Researcher: The target is a DUF4304 domain-containing protein from Phytoactinopolyspora alkaliphila, with this sequence: MTDGIELVDEELARELIAQGYEKTGRHASKGFGDEVTCYSFMHVSVRVVRDRGQWFFEASPTNGVDWFDADLWHACLTNETPPVEPRASAAQAHLLTNDLADLTETAQEAPMATVERLRSLRRARSQQRIGLDVGEDNS

The binder is a nanobody, numbered sequentially along its chain, and it starts as: QVQLVESGGGLVQAGGSLRLSCAASGIILSDYSMAWYRQDPGKQRALVARIFRAGLTFYDDSVKGRFTISRDNAKNTVHLQMNSLKPEDTAVYYCNARNPVTFVEYWGQGTQVTVSS

Co-folded model of the target and the binder:
């Protein structure tokens, strides 16, 4: 990890504005970390969470009801399996920036199908993580 | 001079198949999200199927399992394979191209699909 995370965060913010998102707030949030910065465009929301030096990048196709991380979004948009281990924060920020136009279009055009696919991918990733942790028949 | 030219519409009996084609000129389709919409009299156009630039596809629930959207980058075309057609699939179908970065959008003139009982 380098000093580049703040530059990547700034690049994401510029791309959000360029695509019509409005910054809707910055606030402390119980359960999410020290600071949350939110952006919205119609019923699509993006949040950047900063928690004691760690960064999380998420988007919601449902106006902040359901949130999914950048790895899940990338897998959804490319019809791939998300990685079992999270990508580094800077890589997640780059993915979200590069995916933003397609993410926004997908969420606006087909919000319920998008949510269902993202939920399915999240369930599959969770099952993969559980299988690795339990060490059942693999031992 | 961007043109989207649809073909493959027509009259077909219920249970039959049609393959709609949309040929694009003046743009490179890989830069665009491509879709088929339908329009019933007195209603707004409704999304039937979309193939996003990154390859993800979405279908309206009423056509899942029956319709398949695809693109052929070499021919700069998009297709809608319509199987197991029903009378309620009768509508004017439009090809749509949208660049999600610039919001530039193009429409074809529409092609009639009529499914008889």
């Amino acid at each position: 990890m380098t000093d580049g995370i703040e530059l990547v965060d700034e690049e994401l913010a510029r791309e959000l504005i360029a695509q019509g998102y409005e910054k809707t707030g910055r606030h402390a949030s119980k359960g999410f970390g020290d600071e949350v910065t939110c952006y919205s465009f119609m019923h699509v929301s993006v949040r950047v969470v900063r928690d004691r030096g760690q960064w999380f990048f998420e988007a919601s196709p449902t106006n902040g009801v359901d949130w999914f991380d950048a790895d899940l979004w990338h897998a959804c948009l490319t019809n791939e399996t998300p990685p079992v281990e999270p990508r580094a924060s800077a890589a997640q920020a780059h993915l979200l920036t590069n995916d933003l136009a397609d993410l926004t279009e997908t969420a606006q055009e087909a919000p319920m199908a998008t949510v269902e696919r993202l939920r399915s991918l999240r369930r599959a990733r969770s099952q993969q993580r559980i299988g690795l942790d339990v060490g059942e028949d693999n031992s | 001079q961007v043109q989207l030219v649809e073909s493959g519409g027509g009259l077909v009996q219920a249970g039959g198949s049609l393959r709609l084609s949309c040929a694009a000129s003046g743009i490179i389709l890989s830069d665009y999200s491509m879709a088929w919409y339908r329009q019933d009299p007195g209603k707004q156009r409704a999304l039937v199927a979309r193939i996003f630039r990154a390859g993800l596809t979405f279908y309206d629930d009423s056509v899942k399992g029956r319709f398949t959207i695809s693109r052929d980058n070499a021919k700069n075309t998009v297709h809608l394979q319509m199987n197991s057609l029903k009378p309620e699939d009768t509508a004017v179908y439009y090809c749509n191209a949208r660049n999600p970065v610039t919001f530039v959008e193009y429409w074809g003139q529409g092609t009639q699909v009529t499914v008889s009982s």

Where do they meet?

Modeller: At a mostly helical site, where the target's acidic Asp102, Glu105 and Glu109 lie near the nonpolar Leu77, Ala101 and Ala110. The structures and binding changes all come from a model's predictions, not from measurements.

Researcher: What do L29F in CDR1 and F103R in CDR3 do together?

Modeller: This mutant is more likely to bind, by the model, and becomes the parent sequence for further replacements. Binder position 29 makes no consistent contact before or after. Binder Phe103 only grazes target Gln19, whereas Arg103 hydrogen-bonds to its backbone and rests against target Phe41. Binder Leu47, Arg53 and Ala54 also gain packing. Arg103 looks the likelier contributor, but neither replacement is tested alone.

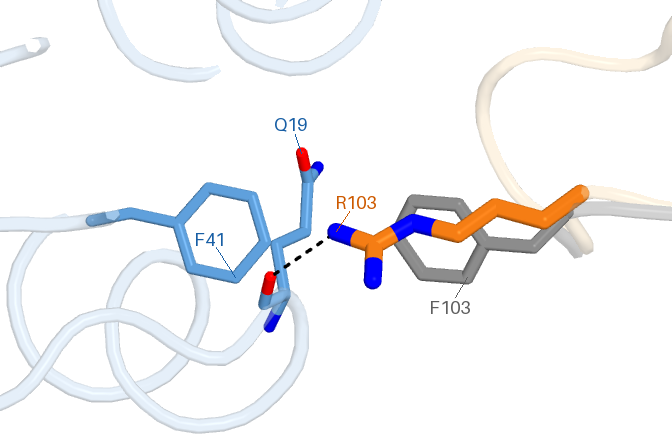
F103R near target Gln19 and Phe41, with the old side chain gray, the new one orange and target residues blue. In every panel, a dashed line is a polar contact in that particular model; the text goes by what most predictions agree on, which may be fewer bonds.

Researcher: What about R50G, in CDR2?

Modeller: Predicted binding becomes far less likely. Binder Arg50 lies against target Glu109 and forms a salt bridge with it. Glycine has no side chain for either job, which may be why the model cannot place the mutant reliably.

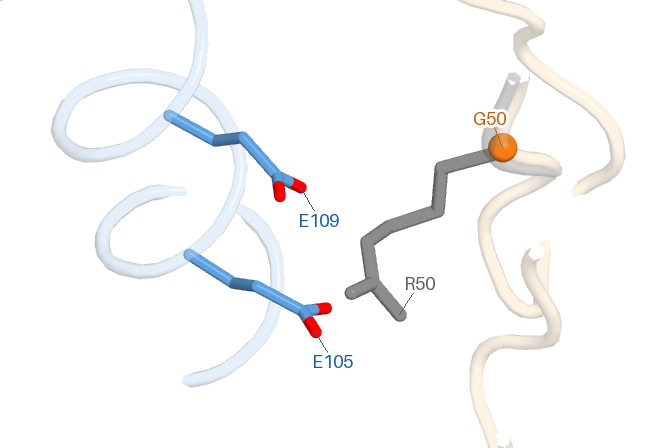
R50G laid onto the parent's pose, with target Glu105 and Glu109.

Researcher: And L56R, in the same loop?

Modeller: The model rates it far less likely to bind. Binder Leu56 nestles against target Leu77, Thr106 and Arg117, with a backbone-to-backbone hydrogen bond to Leu77. No dependable pose emerges with arginine, whose charge plausibly suits neither the target's nonpolar Leu77 nor its positive Arg117.

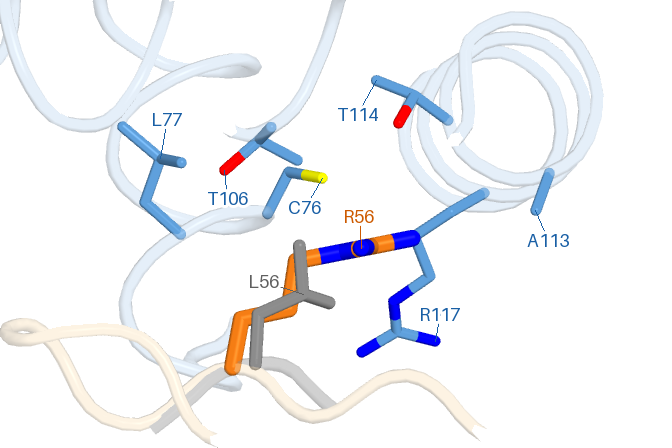
L56R among target residues including Leu77, Thr106 and Arg117.

Researcher: How does G55Y fare next door?

Modeller: It is less likely to bind, by the model. Binder Gly55 just brushes target Leu77, and tyrosine finds no lasting contact. The contacts explain little here, though the loop may need glycine's backbone freedom.

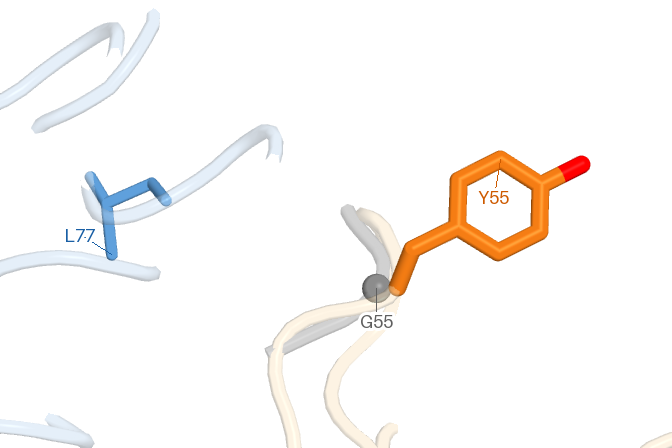
G55Y with target Leu77.

Researcher: What happens with S33R, in CDR1?

Modeller: Binding is predicted to be far less likely. The hydroxyl of binder Ser33 hydrogen-bonds to target Glu105, while the mutant's placement is uncertain. Arginine complements the acid in charge, but may be too long for this spot.

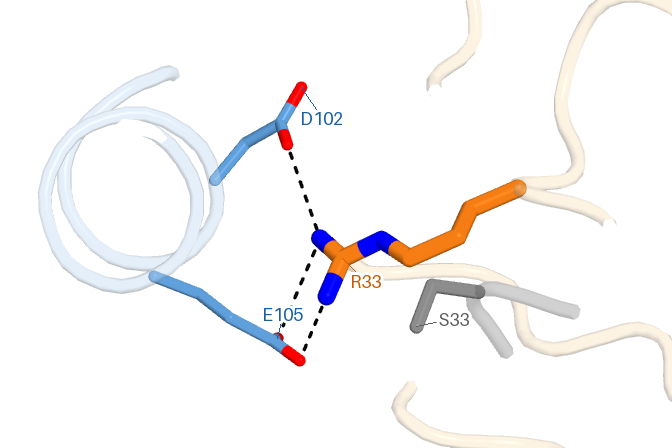
S33R with target Asp102 and Glu105.

Researcher: And P100Y, in CDR3?

Modeller: That mutant is much less likely to bind, by the model, and has no reliable pose. Binder Pro100 sits against target Ala101 and Glu105. Tyrosine probably disturbs the fit of that compact, rigid ring.

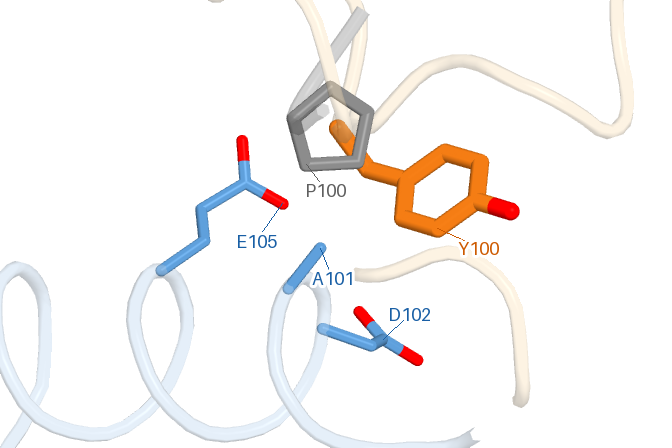
P100Y with target Ala101, Asp102 and Glu105.

Researcher: What does R53K do in CDR2?

Modeller: It makes binding far less likely in the prediction. Binder Arg53 packs against target Asp102 and forms a salt bridge with it, whereas the mutant's arrangement is unresolved. Lysine keeps the charge, so arginine's reach or its flat, hydrogen-bonding guanidinium group may be what matters.

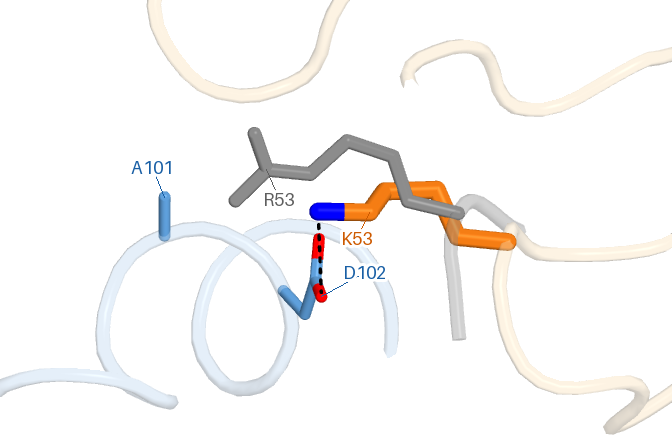
R53K with target Ala101 and Asp102.

Researcher: And F52W with L56F, both in CDR2?

Modeller: Together they leave the nanobody far less likely to bind, by the model. Binder Phe52 lies on target Glu105 and Thr106, and binder Leu56 also touches Thr106. The mutant cannot be placed with confidence. Two larger side chains could crowd this patch, but their effects cannot be separated.

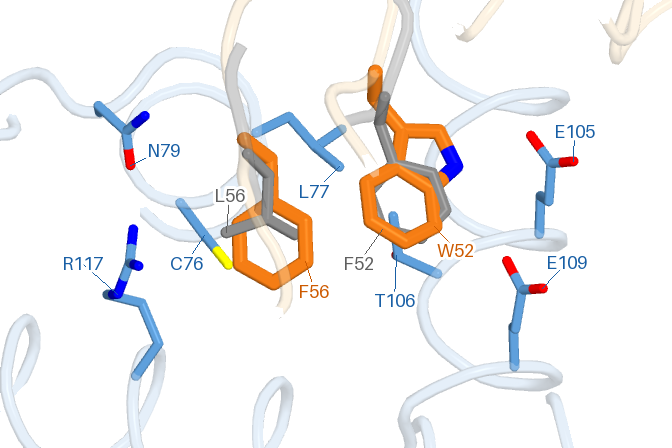
F52W and L56F with target residues including Leu77, Glu105, Thr106 and Arg117.

Researcher: What about F52Y?

Modeller: The model finds it more likely to bind, and it becomes the parent sequence. Binder Tyr52 keeps the ring's contacts with target Glu105 and Thr106 and adds a hydrogen bond to Glu109, a plausible source of the gain. The backbone of binder Gly55 also gains a hydrogen bond to target Asn79, although binder Arg53 loses its packing against target Asp102.

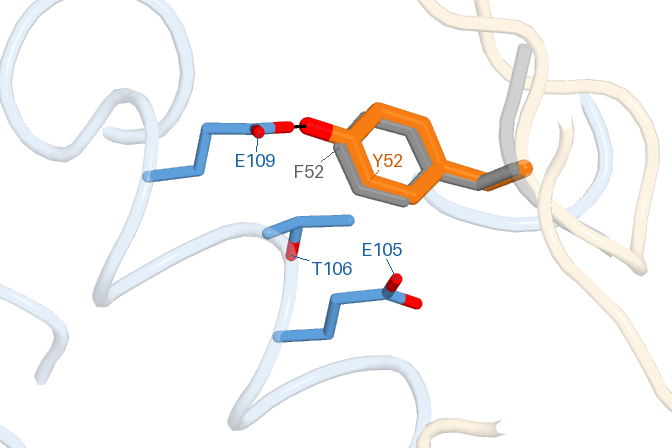
F52Y with target Glu105, Thr106 and Glu109.

Researcher: And Y52L at that position?

Modeller: This one is far less likely to bind, by the model. Binder Leu52 still touches target Glu105 but loses Thr106 and the bond to Glu109. The loop's backbone bonds to target Leu77 and Asn79 disappear, as does binder Leu47's contact with Glu109. The six-membered aromatic ring seems to help seat the whole loop.

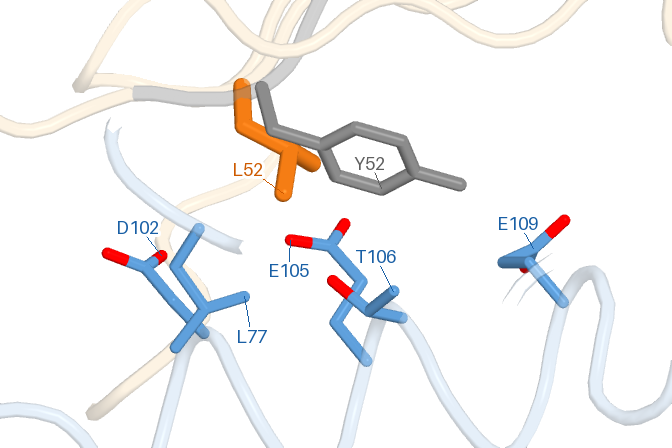
Y52L with target residues including Glu105, Thr106 and Glu109.

Researcher: How does P100R do?

Modeller: Modelled binding is far less likely. No trustworthy pose replaces proline's fit against target Ala101 and Glu105. With tyrosine also disfavored, compactness or loop shape appears to count for more than a complementary charge.

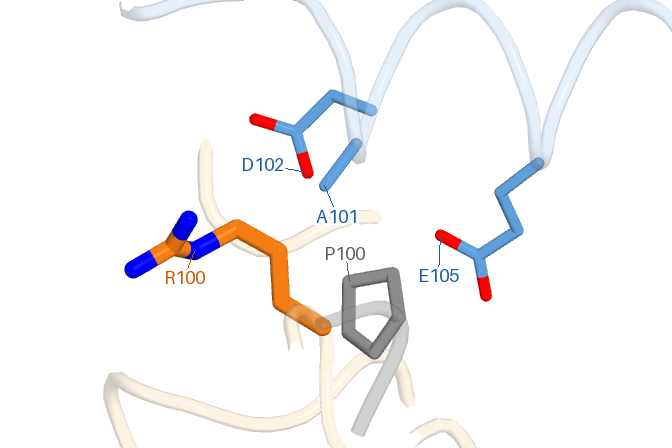
P100R laid onto the parent's pose, with target Ala101, Asp102 and Glu105.

Researcher: What about R50N?

Modeller: By the model, it is much less likely to bind, and its placement is unclear. Asparagine can hydrogen-bond, but it is short and neutral, so it cannot reproduce arginine's salt bridge to target Glu109.

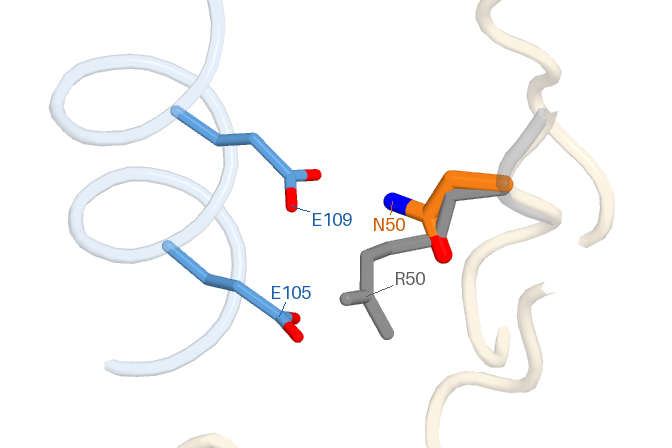
R50N laid onto the parent's pose, with target Glu105 and Glu109.

Researcher: And A54P, in CDR2?

Modeller: It is predicted to be more likely to bind, and is carried forward as the parent sequence. Binder Pro54 keeps alanine's contacts with target Leu77 and Thr78 and also reaches Asp102, against which binder Arg53 packs again. Proline's ring may fill more space while steadying the loop.

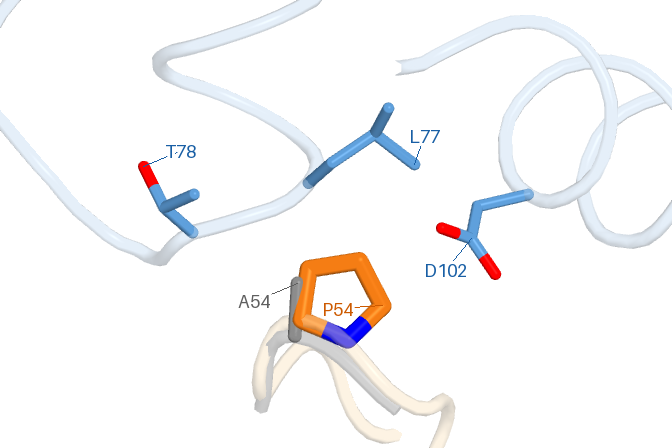
A54P with target Leu77, Thr78 and Asp102.

Researcher: What does R50E do?

Modeller: The model makes binding far less likely and settles on no clear pose. An acid replaces target Glu109's salt-bridge partner and probably repels it. Alongside glycine and asparagine, this suggests that binder position 50 needs a long, positive side chain.

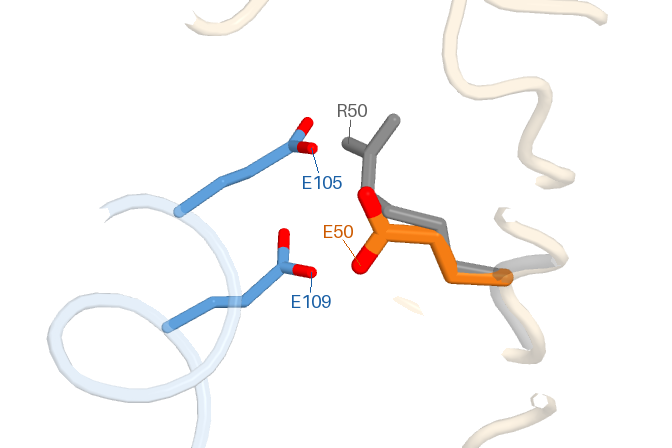
R50E laid onto the parent's pose, with target Glu105 and Glu109.

Researcher: And F58E, in CDR2?

Modeller: It comes out far less likely to bind in the model. Binder Phe58 covers target Ala110 and Ala113. Glutamate keeps Ala110 and gains a salt bridge to target Arg117, but loses Ala113. Binder Leu47 and Tyr52 also lose their contacts with target Glu109, and binder Arg98 its packing against Glu105. One new ion pair apparently cannot repay those losses.

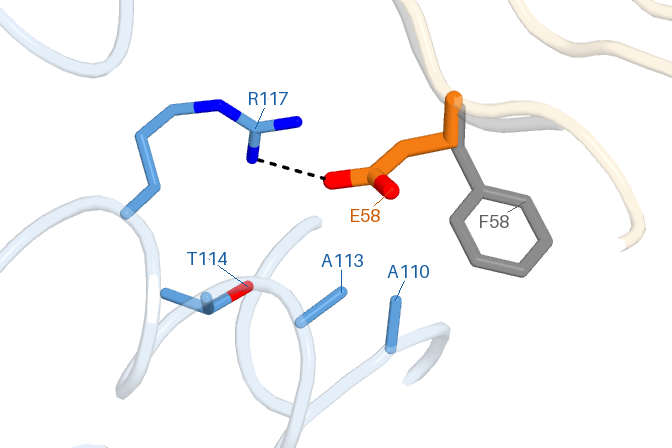
F58E with target Ala110, Ala113, Thr114 and Arg117.

Researcher: Which design is best overall?

Modeller: The one carrying L29F, F52Y, A54P and F103R, which is far more likely to bind than the start, by the model, and has a confidently predicted interface: QVQLVESGGGLVQAGGSLRLSCAASGIIFSDYSMAWYRQDPGKQRALVARIYRPGLTFYDDSVKGRFTISRDNAKNTVHLQMNSLKPEDTAVYYCNARNPVTRVEYWGQGTQVTVSS

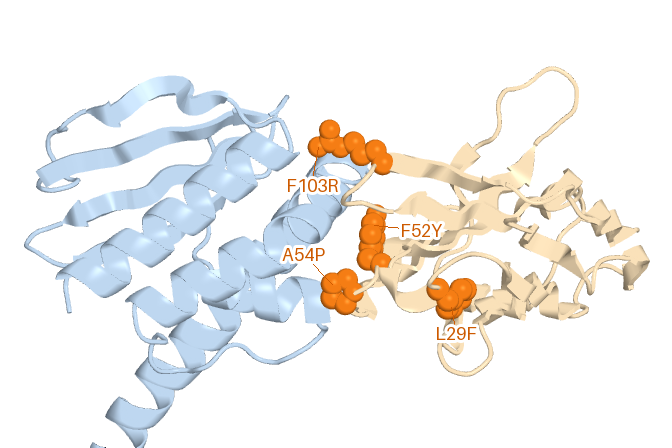
The final complex, with the target pale blue, the binder pale orange and side chains that differ from the start as orange spheres.

Researcher: So what does this target want from a binder?

Modeller: The predictions favor arginines and hydroxyls facing its acids. Binder Arg50 pairs with target Glu109, Arg53 with Asp102, and Arg98 with Glu105 and Glu109, while binder Ser33 and Tyr52 add hydrogen bonds.

Around these, they favor closely fitting binder residues: proline at 54 and 100, glycine at 55, leucine at 56 and phenylalanine at 58. Binder Arg103 extends the interface to target Gln19 and Phe41, though its separate benefit is unknown.

They disfavor replacing Arg50, swapping Arg53 for lysine, losing the rings at 52 or 58, adding bulk at 33, 55 or 100, and putting charge at 56 or 58. Even on this acidic site, positive charge appears to help only where the side chain fits.